An arginine on a strand of the target, an ester cyclase from a Chloroflexota bacterium, was the most distinctive residue of this site. The starting antibody Fv met it with both a salt bridge and a backbone hydrogen bond, and also covered nearby prolines and a glutamine-rich helix. Every verdict on binding here came from a predicted score for the interface, and the structures too were computed rather than measured.

Target sequence: MADSKQMARQSIDSFNRGALDEWAKTVADDAELVTPMAGTIKGREAIKGYFQQMRQTFPDAHIDVHDVIAEGNTVVVEYTFTGTHKGPMRTATGDTIPPTNKTLSGPALDIGVMDDKGQLKSLHQYFDTARGLQQLGLMPAPAVTSRA

Starting Fv: VH: QVQLLESGGKLVKPGGSLRLSCAASGFTFSSYDMIWIRQAPGKGLEWISYIFKDGGDTIYADSLMGRFTISRDNAKNSLYLQMNSLRTEDTAVYYCARQGVHDDDDPNSPGGYDHWGQGTLVTVSS VL: DIVMTQSPLSLPVTPGEPASISCRSSQSVVFFEGTNLLEWYLQKPGQSPQLLIYLASKRASGVPDRFSGSGSGTDFTLKISRVEAEDAGVYYCMQKFLVPDTFGGGTKVEIK

Predicted complex (target, then binder):
């Protein structure tokens, strides 16, 4: 049986080096990513594309691991994501947001499930999108009241 | 009534320089990102460079390797492409285009590169 | 860079008949499930390109409803339900998922 903690650390290392083709090989062909920014993304190639877009937006994107907890094939990673918004950010409408040059830093939690081959079959990410957008100057502070 | 008109294309020798212009009218130029796209004779389209509406940020295709510089002057409603160290493979019709802004409340505001100029021919030949 | 492959390269069509053009990307261009950053352009003879379709299936302003775009992920199709003489030209797909944006090689539609 593959060591799930070591596999998770190796996968994060490949992401931190920008080696997204290497990272994608650790992902099952039919894997599923659930992430607050994009919802559900299915398939290895689509998931790689999501992280390629992140790397274009944040060329210095980095995951600083704080703890890795595993039980069987389930791995939980607690980390801090950091990145500087120096690249273009594509939106779902096909628009492009210019670089803000602001720094994004925030805590996050990944829950990964490996398959029998030791490939990542499921990845659920948890982090605060509103705080991240506020750090980038792309969202105002939450309104105390809102119109119904 | 959106209009884009490129100018400045001519015959130049390899190693030369050339500046292209794109005059914009019929819309608020400073509210739109702009693009240069080229087409070699008998060939397909190639995305070259993108400039954001405030003029502070730019993106280039890797193939240009710092030889081209996109710029804009929002007071003059003009987009520019400075081309240096020209090579024969830079021979093309050069188009300026506008990045549309999708607006669910305005059917006349589609996304995509929604308006293009007529193009200006650059020929690089010894 | 994402490579966009179109087929056929040349498509002779009789006026009034349907036409179908295929575009395949070297990797997925889906941003969210169901959202595809793919566009279609028409370049009529002697003219600059014009936007037909964005977000894979949305028609640009002024584009007739005989044009429709479909597909997801890596496989996309532009259909013309009843080809007219004015539809002659070269059709290009373009992905907007990763910078640089990249075009397909084109499909020349000729009216017989």
């Amino acid at each position: 049986m593959a060591d799930s903690k070591q596999m998770a650390r190796q996968s994060i290392d490949s992401f931190n080096r920008g080696a997204l083709d290497e990272w994608a090989k650790t992902v099952a062909d039919d894997a599923e990513l659930v992430t607050p920014m994009a919802g559900t993304i299915k398939g290895r190639e689509a998931i790689k594309g999501y992280f390629q877009q992140m790397r274009q937006t944040f060329p210095d994107a980095h995951i600083d691991v704080h703890d890795v907890i595993a039980e069987g094939n389930t791995v939980v990673v607690e980390y801090t994501f950091t990145g500087t918004h120096k690249g273009p950010m594509r939106t779902a409408t096909g628009d492009t947001i210019p670089p803000t040059n602001k720094t994004l830093s925030g805590p996050a939690l990944d829950i990964g499930v490996m398959d029998d081959k030791g490939q990542l079959k499921s990845l659920h990410q948890y982090f605060d999108t509103a705080r991240g957008l506020q750090q980038l100057g792309l969202m105002p502070a939450p309104a105390v009241t809102s119109r119904a | 009534q959106v209009q884009l008109l490129e100018s400045g294309g001519k015959l130049v020798k390899p190693g030369g320089s050339l500046r292209l212009s794109c005059a914009a009218s019929g819309f608020t130029f400073s509210s739109y990102d702009m693009i240069w796209i080229r087409q070699a004779p008998g060939k397909g389209l190639e995305w070259i460079s993108y400039i954001f509406k405030d003029g502070g940020d730019t993106i280039y295709a890797d193939s240009l390797m710092g030889r081209f510089t996109i710029s804009r002057d929002n007071a003059k409603n003009s987009l520019y492409l400075q081309m240096n160290s020209l090579r024969t493979e830079d021979t093309a019709v050069y188009y300026c285009a506008r990045q549309g802004v999708h607006d669910d409340d305005d059917p006349n505001s589609p996304g995509g590169y929604d308006h293009w100029g007529q193009g200006t021919l650059v020929t690089v030949s010894s | 860079d994402i490579v966009m492959t179109q087929s056929p390269l040349s498509l002779p069509v009789t006026p009034g008949e349907p036409a179908s053009i295929s575009c395949r990307s070297s990797q997925s261009v889906v941003f969210f499930e169901g959202t595809n950053l793919l566009e279609w352009y028409l370049q009529k003879p002697g003219q600059s390109p014009q936007l037909l379709i964005y977000l894979a299936s949305k028609r640009a302003s002024g584009v007739p409803d005989r044009f429709s775009g479909s597909g997801s992920g890596t496989d996309f199709t532009l259909k013309i339900s009843r080809v007219e003489a004015e539809d002659a030209g070269v059709y290009y797909c373009m992905q907007k998922f990763l910078v640089p944006d990249t075009f397909g090689g084109g499909t020349k539609v000729e009216i017989k």

Numbering runs sequentially along each chain, without an antibody scheme. Binder residues are marked VH or VL, and unmarked residues, such as that arginine, Arg90, belong to the target. Each design was made from the best one so far, called the template.

The first design was VH D57L + VL L37I + VL L98E. VH Asp57 had rested against Pro99, VL Leu37 had grazed Gln53, Thr91, Ala92 and Gly94, and VL Leu98 had lain across the helix at Gln52, Gln53 and Gln56. The design was far inferior by the score. No reliable pose emerged. A charge in place of the packed VL Leu98 may have been costly, but the three mutations could not be separated.

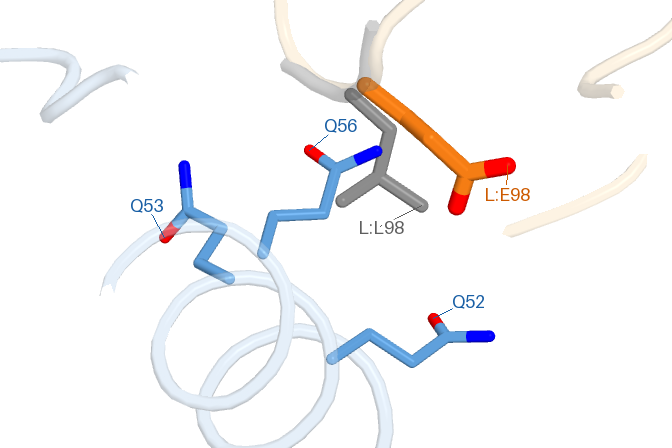
VL L98E overlaid on the template's pose, with the old side chain gray, the new one orange, and target Gln52, Gln53 and Gln56 blue. Only one of the repeated predictions is pictured each time, with dashes for its possible hydrogen bonds; only those that persist from model to model count as bonds in the text.

In VH Q99L + VL L37W + VL K96Q, VH Gln99 had brushed Gly94 and Asp95, VL Leu37 had made its light contacts, and VL Lys96 had formed the backbone hydrogen bond to Arg90. These mutations were predicted to diminish binding. VL Gln96 kept the bond and VL Trp37 pressed against Arg90 and Gly94, while VH Leu99 found no lasting partner. Packing on Thr93 and Met37 was lost elsewhere, suggesting that the bulky indole disturbed neighbouring loops.

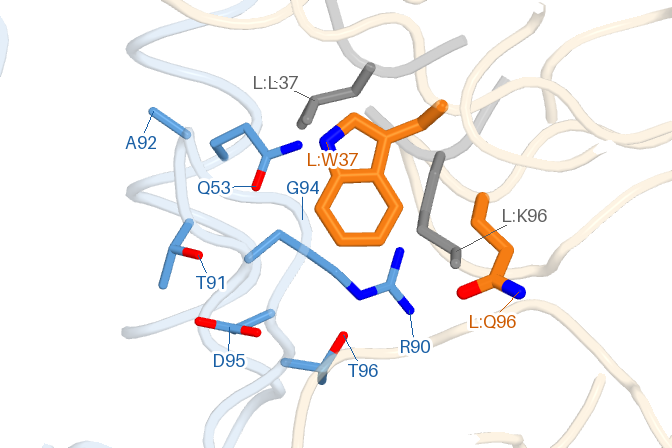
VL L37W + VL K96Q near target Gln53, Arg90 and Gly94.

VL F97Q changed a CDR-L3 residue that had packed against Gly49 and Gln53 and made a backbone hydrogen bond to the latter. Predicted binding was greatly diminished, and the complex could not be modelled with confidence. A glycine leaves an exposed patch on a helix, which a flat aromatic ring probably covered better than a flexible amide could.

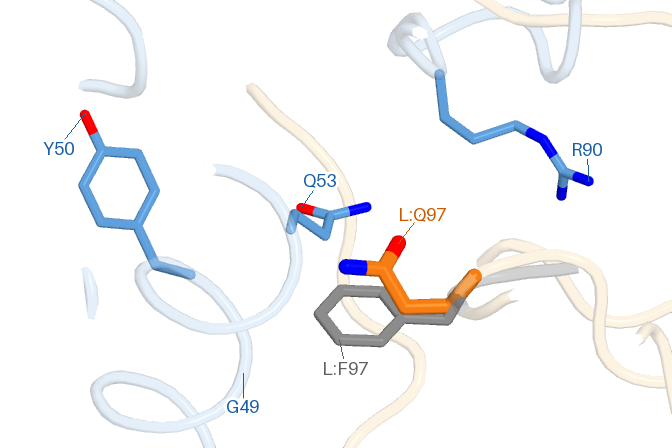
VL F97Q overlaid on the template's pose, with target Gly49, Tyr50, Gln53 and Arg90.

Next came VH F52M + VL L98T + VL D101E. VH Phe52 had covered Thr96, Ile97 and Pro98, VL Leu98 had sat on the helix glutamines, and VL Asp101 had supplied the salt bridge to Arg90. By the score, this design was much inferior. It gave no trustworthy pose, so losing the ring, shortening the leucine and lengthening the acid all remained possible causes.

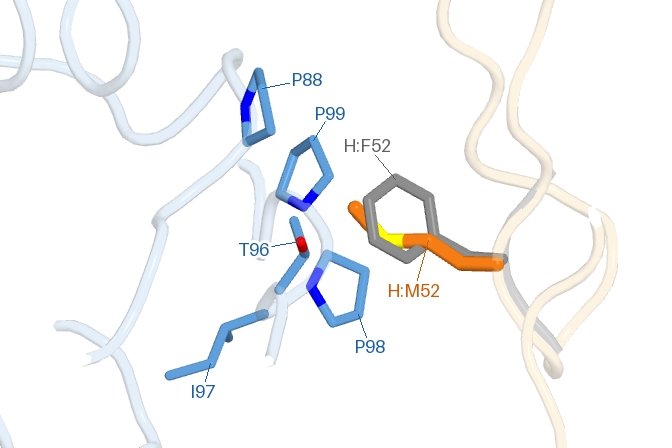
VH F52M overlaid on the template's pose, with target Pro88 and Thr96 through Pro99.

VH D57S + VH H102L replaced the aspartate against Pro99 and a CDR-H3 histidine against Thr93. The pair was predicted to boost binding and became the template. VH Ser57 only skimmed Pro98 and Pro99, while VH Leu102 retained the packing on Thr93. Leucine may have suited the threonine's methyl group, but this design alone could not assign credit.

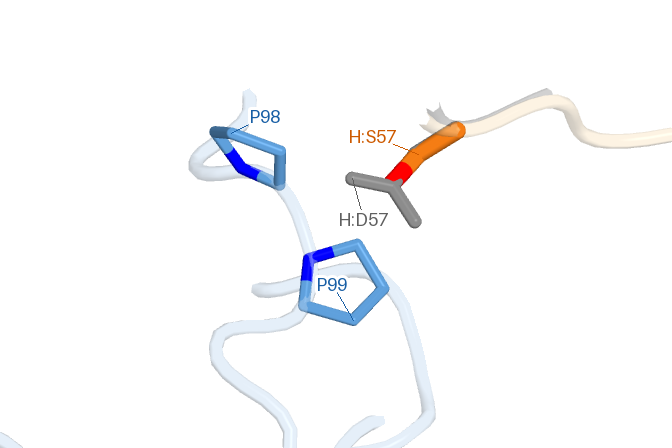
VH D57S beside target Pro98 and Pro99.

VL F31Y added a hydroxyl to a CDR-L1 ring that had contacted Gln53, Arg90, Thr91 and Ala92. The score was essentially unchanged, and the mutation was not kept. The tyrosine exchanged packing on Arg90 for a hydrogen bond to its backbone and held the other contacts. The bond perhaps only repaid the cost of taking the hydroxyl out of water.

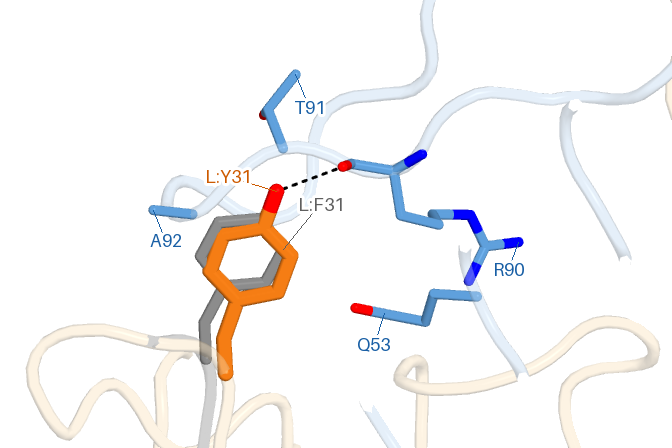
VL F31Y among target Gln53, Arg90, Thr91 and Ala92.

VL V99I enlarged a CDR-L3 valine whose contact had been a backbone hydrogen bond to Gln56. This design was superior by the score and was carried forward. Isoleucine preserved the bond and reached Pro88 and Arg90, probably filling spare room with its extra carbon. Elsewhere, VH Tyr50 settled against Thr96, and VL Phe31 stopped packing on Arg90.

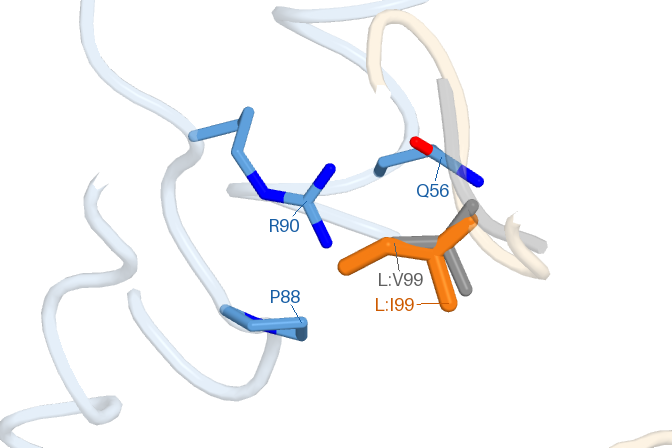
VL V99I with target Gln56, Pro88 and Arg90.

VH L102R put a charge where leucine had leaned on Thr93. Predicted binding stayed about level, so the template stood. The arginine made only glancing contact with Thr93 and Asp95, which suggested that close packing from this position was dispensable.

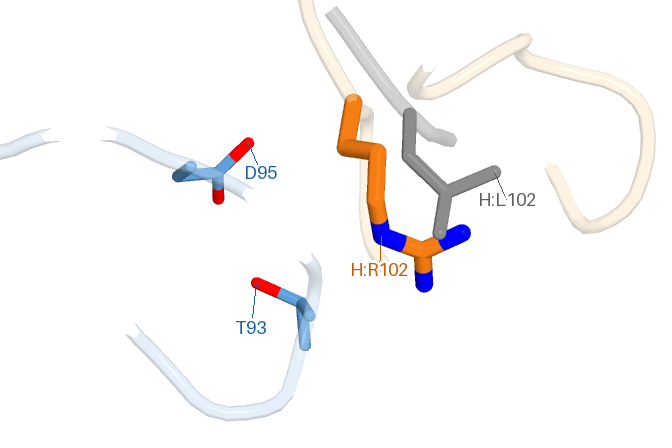
VH L102R near target Thr93 and Asp95.

VH F52N + VL L98W altered the ring over Thr96, Ile97 and Pro98 together with the leucine on the helix glutamines. The combination was predicted to diminish binding severely. No dependable pose was found. Asparagine may have offered too little nonpolar surface, or tryptophan too much bulk, or both.

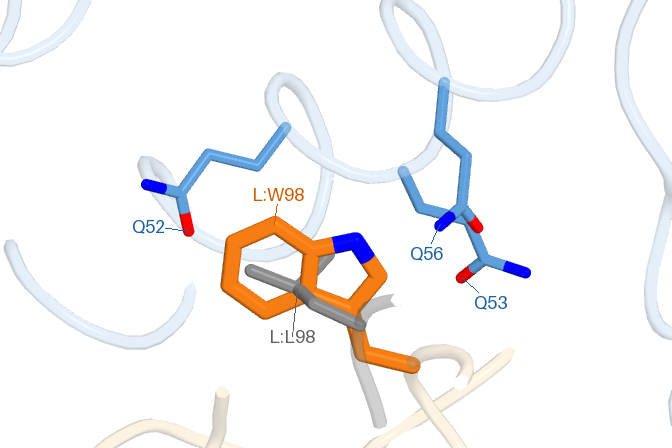
VL L98W overlaid on the template's pose, with target Gln52, Gln53 and Gln56.

In VL F31Y + VL L98T, the phenylalanine had touched Gln53, Thr91 and Ala92, and the leucine Gln52, Gln53 and Gln56. The result was far inferior by the score. The tyrosine again bonded to the Arg90 backbone and VL Ile99 gained packing on Gln56, but VL Thr98 scarcely reached Gln53 and Gln56. Since VL F31Y alone had been neutral on an earlier template, the threonine was the likelier cause, apparently too short to lie along the glutamines' methylene groups.

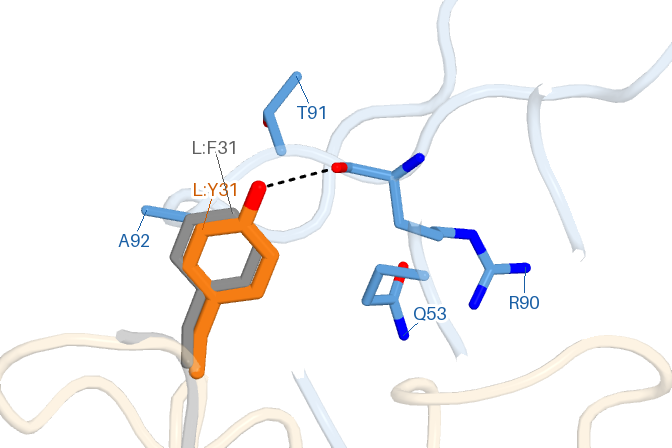
VL F31Y beside target Gln53 and Arg90 through Ala92.

VH S57D restored the original aspartate where serine, in this template, had rested on Pro99. The two were comparable by the score, and serine stayed. Aspartate packed against both Pro98 and Pro99. This indifference hinted that the earlier paired gain had owed more to replacing VH His102.

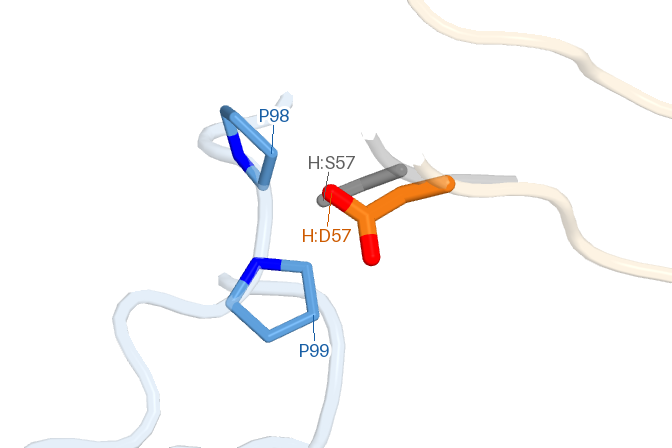
VH S57D next to target Pro98 and Pro99.

VH S57D + VH V101I + VL E33M changed the serine on Pro99, a valine with no stable target contact, and a glutamate that had grazed Ala92. Together they were predicted to diminish binding. The aspartate again met both prolines, neither other new residue engaged the target steadily, and VL Phe32 lost its packing on target Tyr50. With VH S57D neutral alone, an indirect effect of one or both other mutations seemed likely.

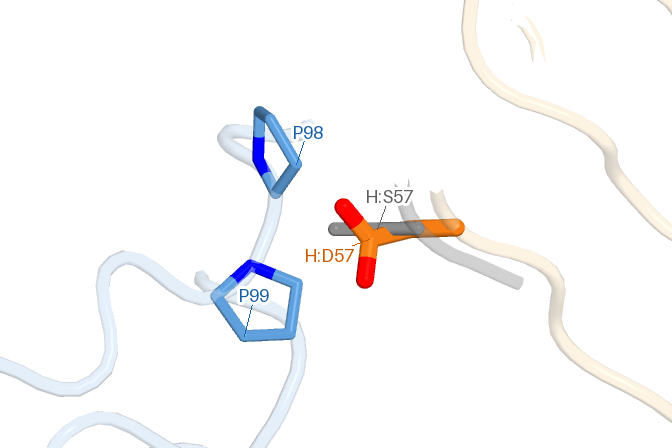
VH S57D from the triple mutant, with target Pro98 and Pro99.

VH G55D gave a side chain to a CDR-H2 glycine that had made no consistent contact. The score placed it as greatly inferior. The aspartate just brushed Pro98 and Pro99. VH Tyr50 lost its packing on Thr96 and VH Ser57 its packing on Pro99, although VL Phe31 regained Arg90. Glycine allows backbone angles that other residues resist, so it may have been shaping the loop.

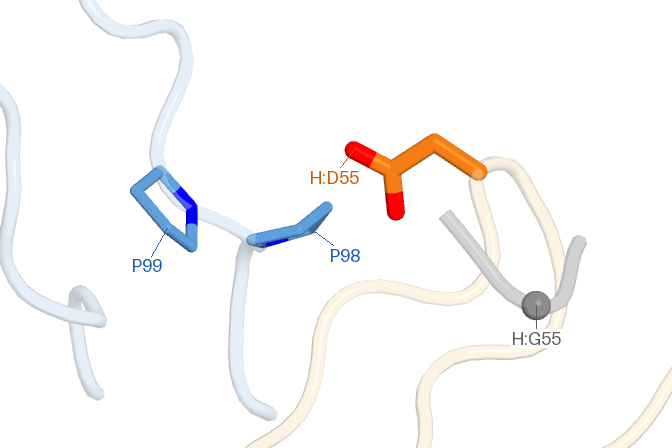
VH G55D near target Pro98 and Pro99, with the template overlaid on the new pose.

VH F52W widened the ring that had covered Thr96, Ile97 and Pro98. Binding was predicted to remain about the same, and phenylalanine was retained. Tryptophan kept those contacts, added Pro88 and Pro99, and hydrogen-bonded to the Thr96 backbone. The contacts did not explain why no gain followed.

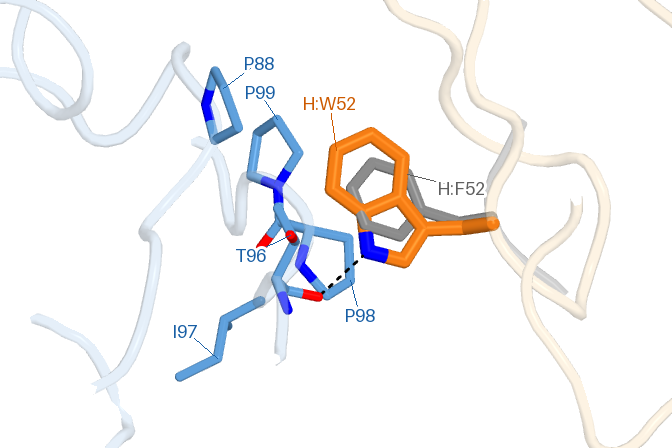
VH F52W with target Pro88 and Thr96 through Pro99.

VL F31M + VL L98Y replaced two residues that had shared Gln53, the first also touching Thr91 and Ala92, the second Gln52 and Gln56. Computed binding was sharply diminished. The pose shifted, leaving methionine on Ala92 alone and tyrosine on Gln52 and Gln56. VL Phe32 came away from Ile41 and target Tyr50, and VH Ser57 from Pro99. Losing both contacts with Gln53 may have unseated the Fv, though neither mutation was isolated.

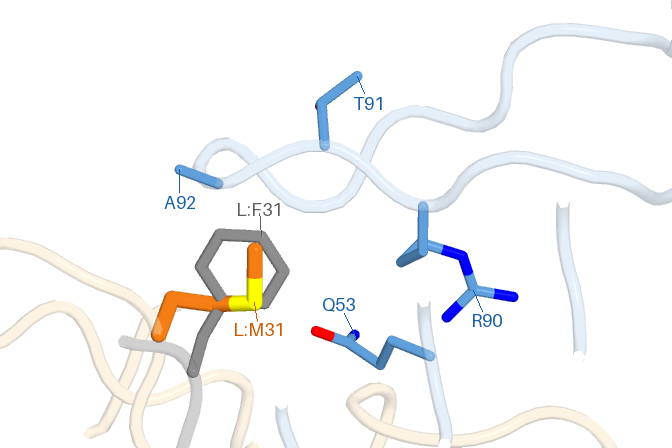
VL F31M near target Gln53, Arg90, Thr91 and Ala92.

In VH L102R + VL E33N + VL I99F, the leucine had packed on Thr93, the glutamate had skimmed Ala92, and the isoleucine had met Pro88 and Arg90 while making the backbone bond to Gln56. This design was superior by the score and became the template. VH Arg102 and VL Asn33 only grazed Thr93 and Ala92, respectively. VL Phe99 kept the bond and spread across Gln56, Pro88, Arg90 and Thr96. Hydrogen bonds appeared from VH Tyr50 to Thr96 and from VH Tyr113 to Arg90, and VH Phe52 reached Pro88. Aromatic rings pack well on proline and arginine, making VL Phe99 a plausible contributor, but it was never tested alone.

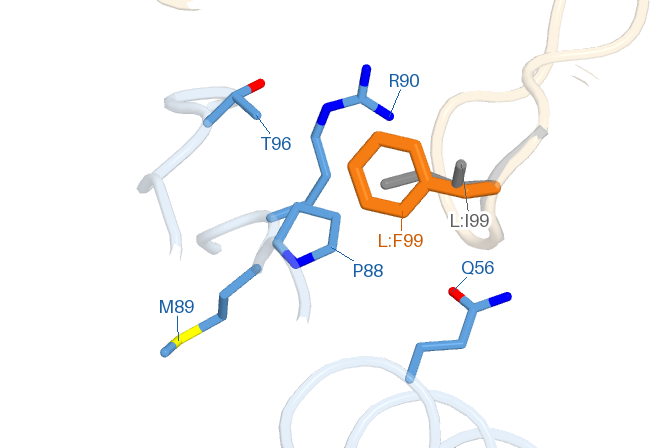
VL I99F among target Gln56, Pro88, Met89, Arg90 and Thr96.

That design was the best overall, far superior to the start by the score, and its interface was predicted with confidence. It carried VH D57S + VH H102R + VL E33N + VL V99F.

Final Fv: VH: QVQLLESGGKLVKPGGSLRLSCAASGFTFSSYDMIWIRQAPGKGLEWISYIFKDGGSTIYADSLMGRFTISRDNAKNSLYLQMNSLRTEDTAVYYCARQGVRDDDDPNSPGGYDHWGQGTLVTVSS VL: DIVMTQSPLSLPVTPGEPASISCRSSQSVVFFNGTNLLEWYLQKPGQSPQLLIYLASKRASGVPDRFSGSGSGTDFTLKISRVEAEDAGVYYCMQKFLFPDTFGGGTKVEIK

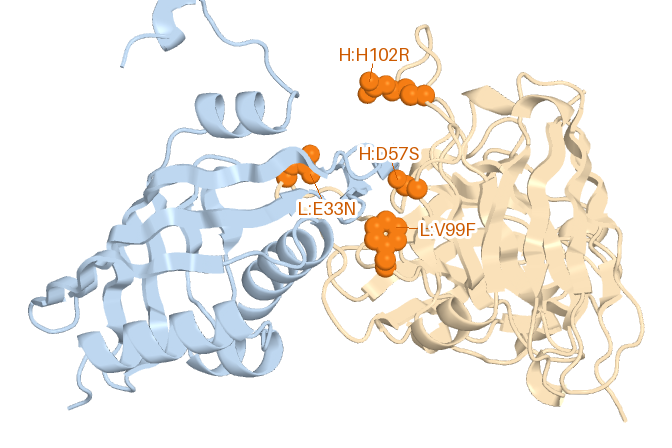
The whole final complex, with the target pale blue, the binder pale orange, and side chains that differ from the start as orange spheres.

The predictions favored a binder whose CDR-L3 spanned the helix and the Arg90 strand. That meant an aromatic ring at VL 97 over Gly49 and Gln53, leucine at VL 98 along the glutamines, and a hydrophobic residue larger than valine at VL 99, reaching Pro88 and Arg90. The best model also held Arg90 through VL Asp101, VL Lys96 and VH Tyr113, though none of these was tested singly. On either side, the score favored aromatics: phenylalanine or tyrosine at VL 31, and phenylalanine or tryptophan at VH 52. There was latitude at VH 57, for serine or aspartate, and at VH 102, for leucine or arginine.

The clearest changes to avoid were glutamine in place of VL Phe97 and aspartate in place of VH Gly55. Every design that made VL Leu98 charged, smaller or aromatic was also far inferior by the score, although each carried other mutations. Extra contacts or hydrogen bonds were not in themselves enough to boost predicted binding.